# A minibinder against Neisseria suppressor for copper-sensitivity D

Our target was the secreted protein suppressor for copper-sensitivity D from Neisseria.

Target sequence, possibly a single domain: MLVYFWGSWCGVCRYQSPIIDDLAADGVPVVGVAVRSGSSAEVAAYMAKRGLGFPTVNDEDGGLARSWRIVATPAVVLVKNGKMVHYTTGISSYWGLRARIFQADVFG

Starting binder: GLSAEELWLRAFDAMREEIRAAAAREDDDEESREYRRQLRELFEKHAESFEENGGSAEAFLEFLREFQ

Backbone model:
């Protein structure tokens, strides 16, 4: 499962979010976390305008990101077998994430 | 692709499995306890968001009964 931390204010997330959306559409379990991006309605409107369909939790005050120790967006966390197996910030490619998921499925 | 509801349910099922897997680990150090709290917090927020988007709360309640 991927946990994807992003924000509507985050310029780099414009490039990362479509990649995450493609992974979700291809059957990868994804939970997005919208950090300090306004109300749930504002986040939904932002995602609809950009054609993003992955499920997203609204973290309006940033408390969830802080609890997860996320200090930069975009951030991608891969969780498997009850633990975090990969953490990265900045841009991650579709195939880079697929390779990490495959490695976790085979060796984890 | 998958519908919006299918994407939400897939994420919910995967998170349920991760919480179950984390609870089954016998690690009892502070990092492991913190991770289990982080997962539970994310799950609760995800269930709230799913319900707000017209999803059923029953799956959330069923999971809570399993782990009480």
């Amino acid at each position: 499962m991927l946990v994807y931390f992003w924000g509507s204010w985050c310029g780099v997330c414009r490039y990362q979010s479509p990649i995450i959306d493609d992974l979700a559409a291809d059957g990868v379990p994804v939970v997005g976390v919208a950090v300090r991006s306004g109300s749930s309605a504002e986040v939904a409107a932002y995602m609809a305008k950009r054609g993003l369909g992955f499920p997203t939790v609204n973290d309006e005050d940033g408390g969830l990101a802080r609890s997860w120790r996320i200090v930069a967006t975009p951030a991608v966390v891969l969780v498997k077998n009850g633990k975090m197996v990969h953490y990265t910030t900045g841009i991650s490619s579709y195939w880079g994430l697929r390779a990490r998921i495959f490695q976790a499925d085979v060796f984890g | 692709g998958l519908s919006a509801e299918e994407l939400w349910l897939r994420a919910f099922d995967a998170m349920r499995e991760e919480i179950r897997a984390a609870a089954a680990r016998e690690d009892d150090d502070e990092e492991s306890r913190e991770y289990r709290r982080q997962l539970r917090e994310l799950f609760e927020k995800h269930a709230e968001s799913f319900e707000e988007n017209g999803g059923s709360a029953e799956a959330f309640l069923e999971f809570l009964r399993e782990f009480q």

All the structures and binding effects we will discuss were computed, and it would take experiments to confirm them.

## Helix 1 and the N-terminal loop

Our first mutant swapped E to R at position 18, and predicted binding was sharply reduced. In the starting design, binder E18 reached from helix 1 to lie against target V79 and K80 and hydrogen-bond to the backbone of N81 and G82. With arginine, the binder could not be placed reliably. A carboxylate accepts hydrogen bonds while arginine donates them, so this target loop may have needed an acceptor.

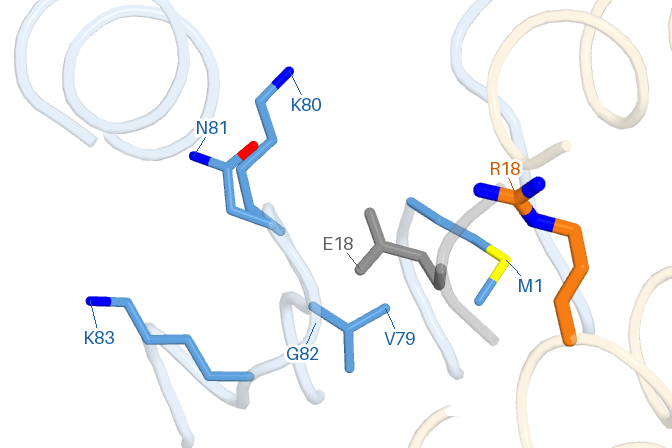
E to R at position 18, overlaid on the earlier pose, with the old side chain gray, the new one orange and target residues, including V79 through K83, blue. These views use one predicted model apiece and draw its polar contacts as dashes; only those that persist from model to model count as bonds in the text.

Next came G to F at position 1, which was predicted to impair binding. Binder G1 had no lasting contact with the target, and the mutant's placement was uncertain, so the contacts left this loss unexplained.

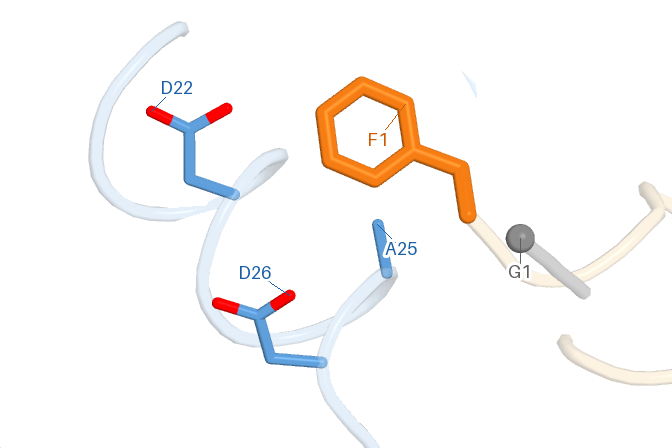
G to F at position 1, with target D22, A25 and D26.

What about E to D at position 18? Predicted binding was reduced, and no dependable complex emerged. Aspartate kept the charge but was one carbon shorter, so it may have struggled to reach the backbone of target N81 and G82.

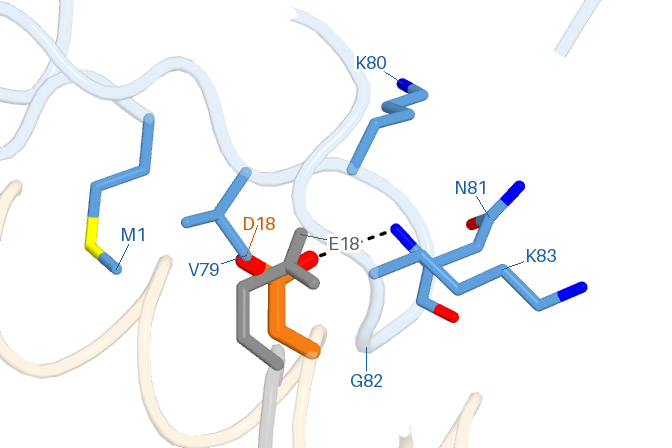
E to D at position 18, with target M1 and V79 through K83.

## The middle of helix 2

Swapping L to K at position 42 was predicted to diminish binding greatly. Binder L42 had rested on target V3 and W68, whereas the lysine mutant found no clear binding position. We can infer that a charged group was costly on this hydrophobic patch.

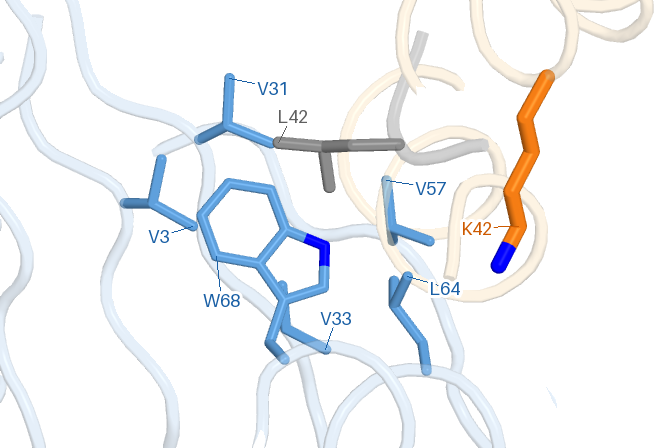
L to K at position 42, overlaid on the earlier pose, with target V3, V31, V57 and W68.

One turn away, V replaced L at position 39, and predicted binding was strongly reduced. Binder L39 had only grazed target W68, yet the mutant had no trustworthy fit. So light a contact hardly explained the loss; perhaps the leucine supported the binder's own fold, since valine is smaller and less suited to helices.

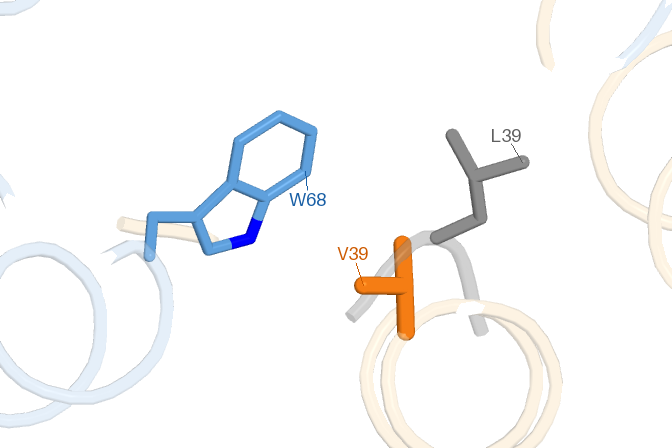
L to V at position 39, overlaid on the earlier pose, with target W68.

## Around the target's G82 and G27 loops

The swap of E to Y at position 18 was predicted to impair binding severely. The hydrogen bonds to target N81 and G82 gave way to an uncertain arrangement. Tyrosine can hydrogen-bond too, but its bulky ring probably could not reproduce the geometry of glutamate.

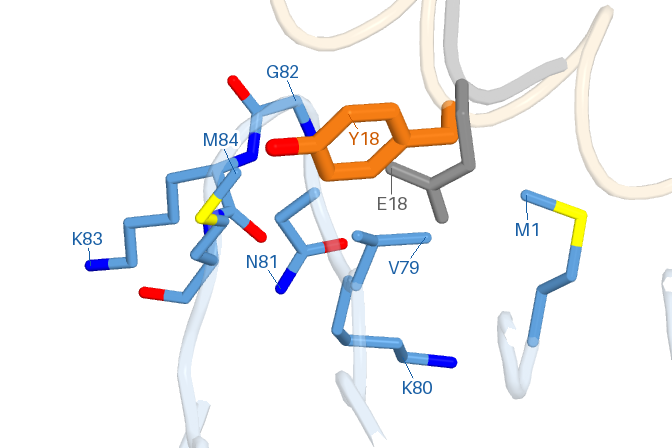
E to Y at position 18, overlaid on the earlier pose, with target V79 through M84.

With L to F at position 2, predicted binding was greatly reduced. Binder L2 had brushed target A24, A25 and G27, and the mutant could not be positioned with confidence. The ring may have fitted poorly there, though those faint contacts offered little explanation.

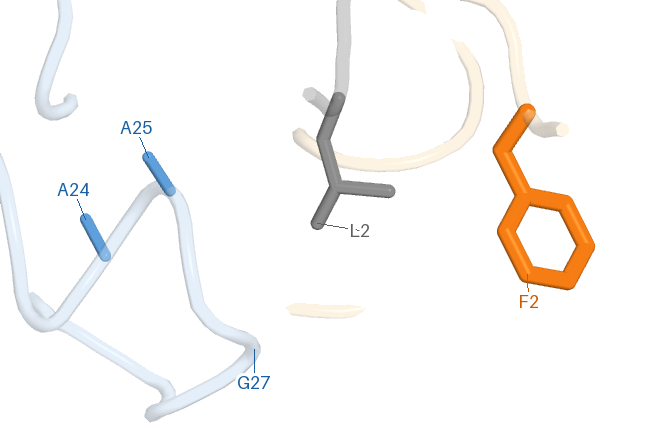
L to F at position 2, overlaid on the earlier pose, with target A24, A25 and G27.

Another mutant carried Y to E at position 35 and was predicted to diminish binding sharply. Binder Y35, on helix 2, had covered target V79, G82, K83 and M84; with glutamate, no reliable interface appeared. Trading a broad ring for a charged group likely removed useful nonpolar packing.

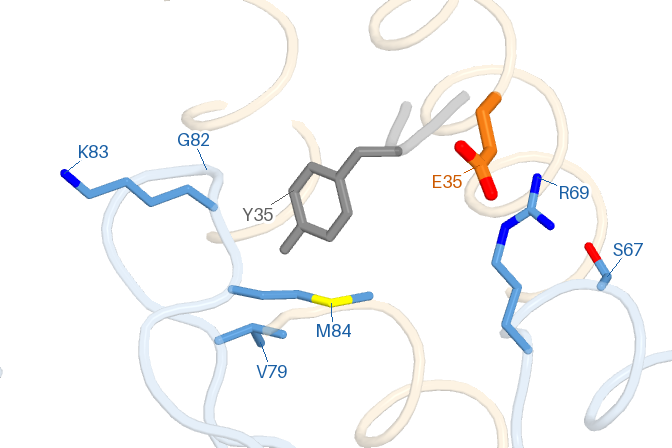
Y to E at position 35, overlaid on the earlier pose, with target V79, G82, K83 and M84.

Then we had E to L at position 18, for which predicted binding was heavily reduced. The binder's placement again became doubtful. Leucine could in principle lie against target V79 and K80, but its side chain could not hydrogen-bond to the loop. Together, the swaps here suggested that both the reach and the carboxylate of glutamate mattered.

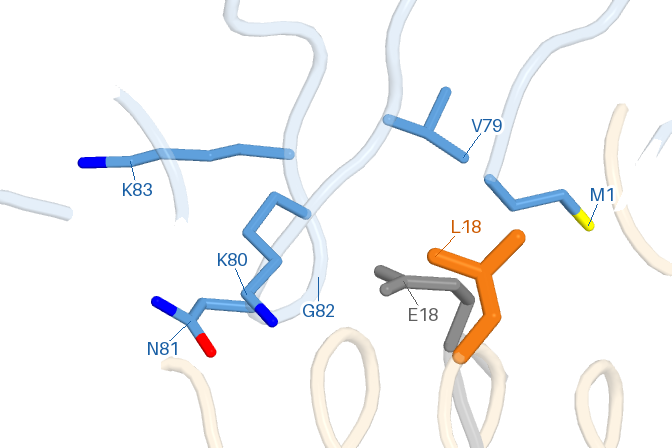
E to L at position 18, overlaid on the earlier pose, with target V79 through K83.

## Beside target S67 and W68

Changing E to Q at position 34 left predicted binding essentially unchanged. Binder E34, on helix 2, had skimmed target S67, while Q34 hydrogen-bonded to target R69, and binder Q38 gained packing against target S67. The new contacts brought no clear net benefit, and the swap was not kept.

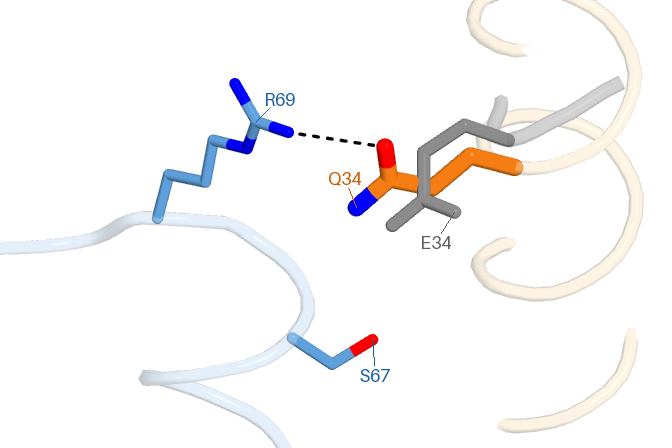
E to Q at position 34, with target S67 and R69.

The mutant with L to F at position 42 was predicted to impair binding badly. Where leucine had fitted against target V3 and W68, phenylalanine gave no convincing complex. Taken with the lysine result, this suggested that the site selected for shape as well as hydrophobicity. The starting design was still the running best.

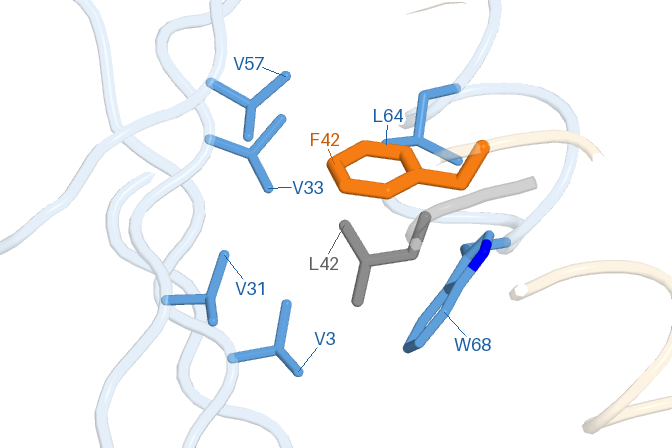
L to F at position 42, with target V3, V31, V57 and W68.

## Along target P55 and V57

On helix 1, L to Q at position 7 was predicted to improve binding, and this mutant became the running best. Binder Q7 lay against target A24 and P55, just as leucine had. The gains appeared elsewhere: binder L2 formed a backbone-to-backbone hydrogen bond with target A25 and settled against target G27, while binder Q38 packed against target S67. Glutamine may have let the binder seat itself differently, but its own contacts did not reveal why.

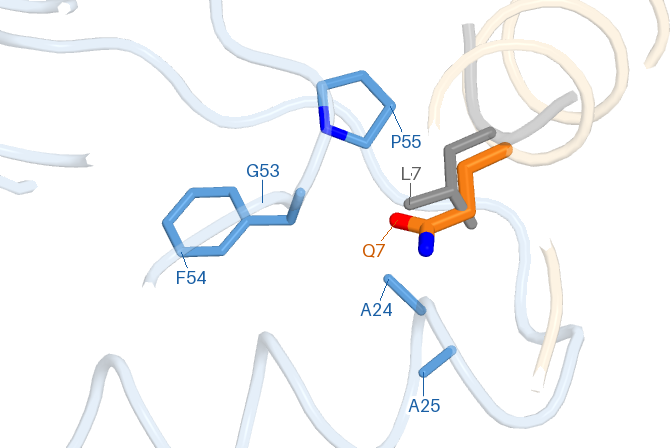
L to Q at position 7, with target A24, A25 and P55.

On that background, H to M at position 46 was predicted to boost binding greatly. Binder H46, on helix 2, had made only glancing contact with target V31, P55 and V57, whereas M46 nestled against both valines. Binder L42 and S49 also gained contact with target V57, and binder L2 with target A25.

Some packing was lost: binder R10 with target P29, binder M15 with target V31, and binder Y35 with target V79. The flexible, nonpolar methionine plausibly fitted the valines well enough to outweigh those losses. The running best now carried Q7 and M46.

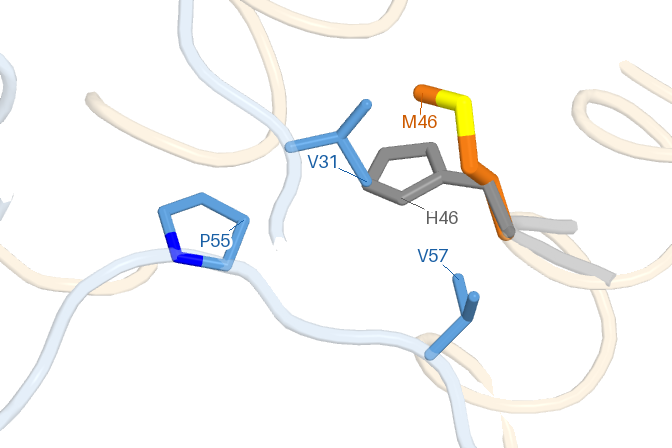
H to M at position 46, with target V31, P55 and V57.

## At target K83 and M84

For Y to L at position 35, predicted binding was about level with the running best. Binder L35 kept tyrosine's contacts with target K83 and M84 but lost G82. Meanwhile, binder R25 met target K83 and binder L39 met target V79, which may have compensated. The swap was not carried forward.

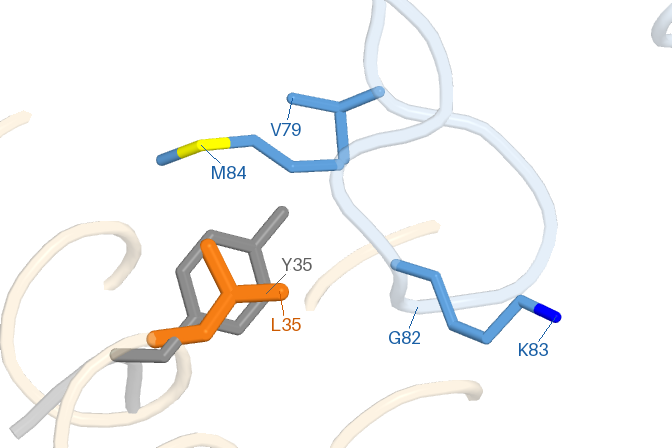
Y to L at position 35, with target V79, G82, K83 and M84.

And Y to F at position 35? Predicted binding was effectively unchanged, so tyrosine stayed. Binder F35 retained target G82, K83 and M84 and added W68 and V79, while binder R10 lost its hydrogen bond to the backbone of target G27. Considering glutamate, leucine and phenylalanine together, this position seemed to need nonpolar bulk, with the hydroxyl and even the ring optional.

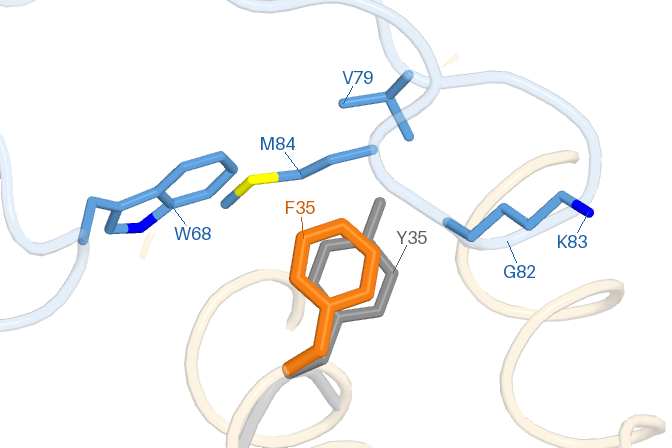
Y to F at position 35, with target W68, V79 and G82 through M84.

## Along helix 1

Swapping M to V at position 15 was predicted to diminish binding, and methionine was retained. Both side chains touched target M1, but in the mutant, binder L42 lost its packing against target V31 and V57. The shorter, branched valine may have altered how the neighboring helix sat on the target.

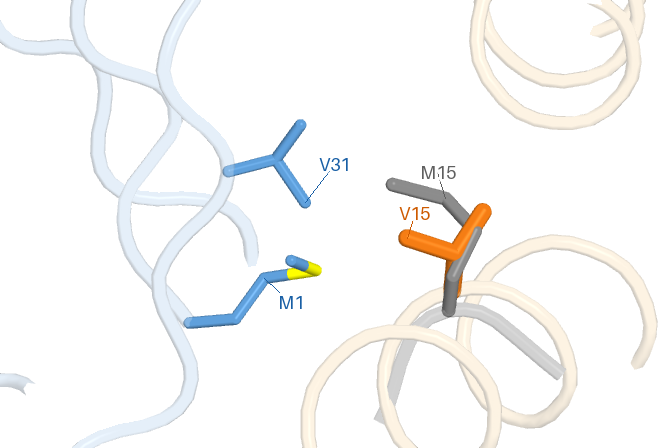
M to V at position 15, with target M1 and V31.

With A to R at position 4, predicted binding stayed much the same. Binder A4 had no persistent target contact, and R4 merely brushed target L52 and G53, probably too lightly to matter. The running best stood.

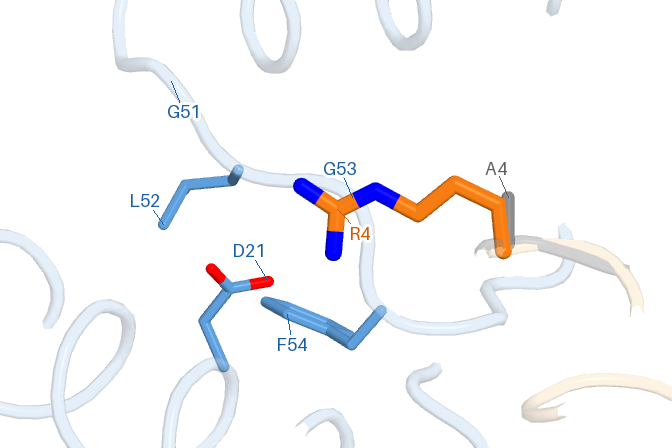
A to R at position 4, with target D21 and G51 through F54.

## The whole interface

The best design overall combined L to Q at position 7 with H to M at position 46. Its predicted binding was greatly improved over the start, and its interface was modelled with confidence.

Final binder: GLSAEEQWLRAFDAMREEIRAAAAREDDDEESREYRRQLRELFEKMAESFEENGGSAEAFLEFLREFQ

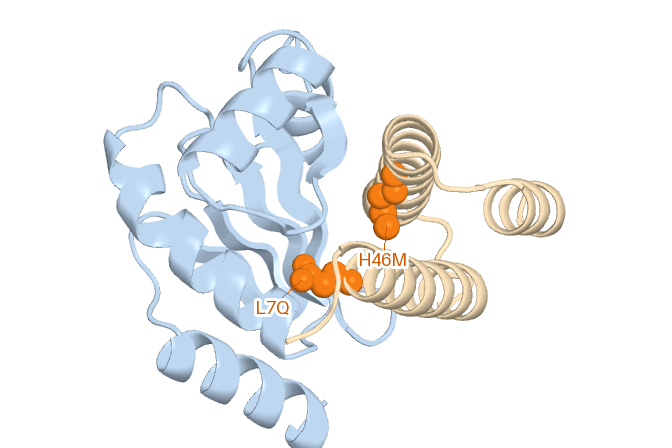
The final complex, with the target pale blue, the binder pale orange and the swapped side chains at positions 7 and 46 as orange spheres.

So what did this target want from a binder? On helix 2, the predictions favored well-fitted aliphatic side chains: leucine at position 42 against target V3, V31, V57 and W68, methionine at 46 against target V31 and V57, and leucine at 39 beside target W68. Position 35 accepted tyrosine, phenylalanine or leucine over target K83 and M84.

On helix 1, they favored glutamate at position 18 for the backbone of target N81 and G82, methionine over valine at 15, and glutamine over leucine at 7. In the N-terminal loop, they preferred leucine at position 2, next to target A25 and G27.

The choices to avoid, by these predictions, were lysine at 42 or glutamate at 35 in place of nonpolar packing, phenylalanine at 1, 2 or 42, valine at 15 or 39, and giving up either the length or the carboxylate of binder E18.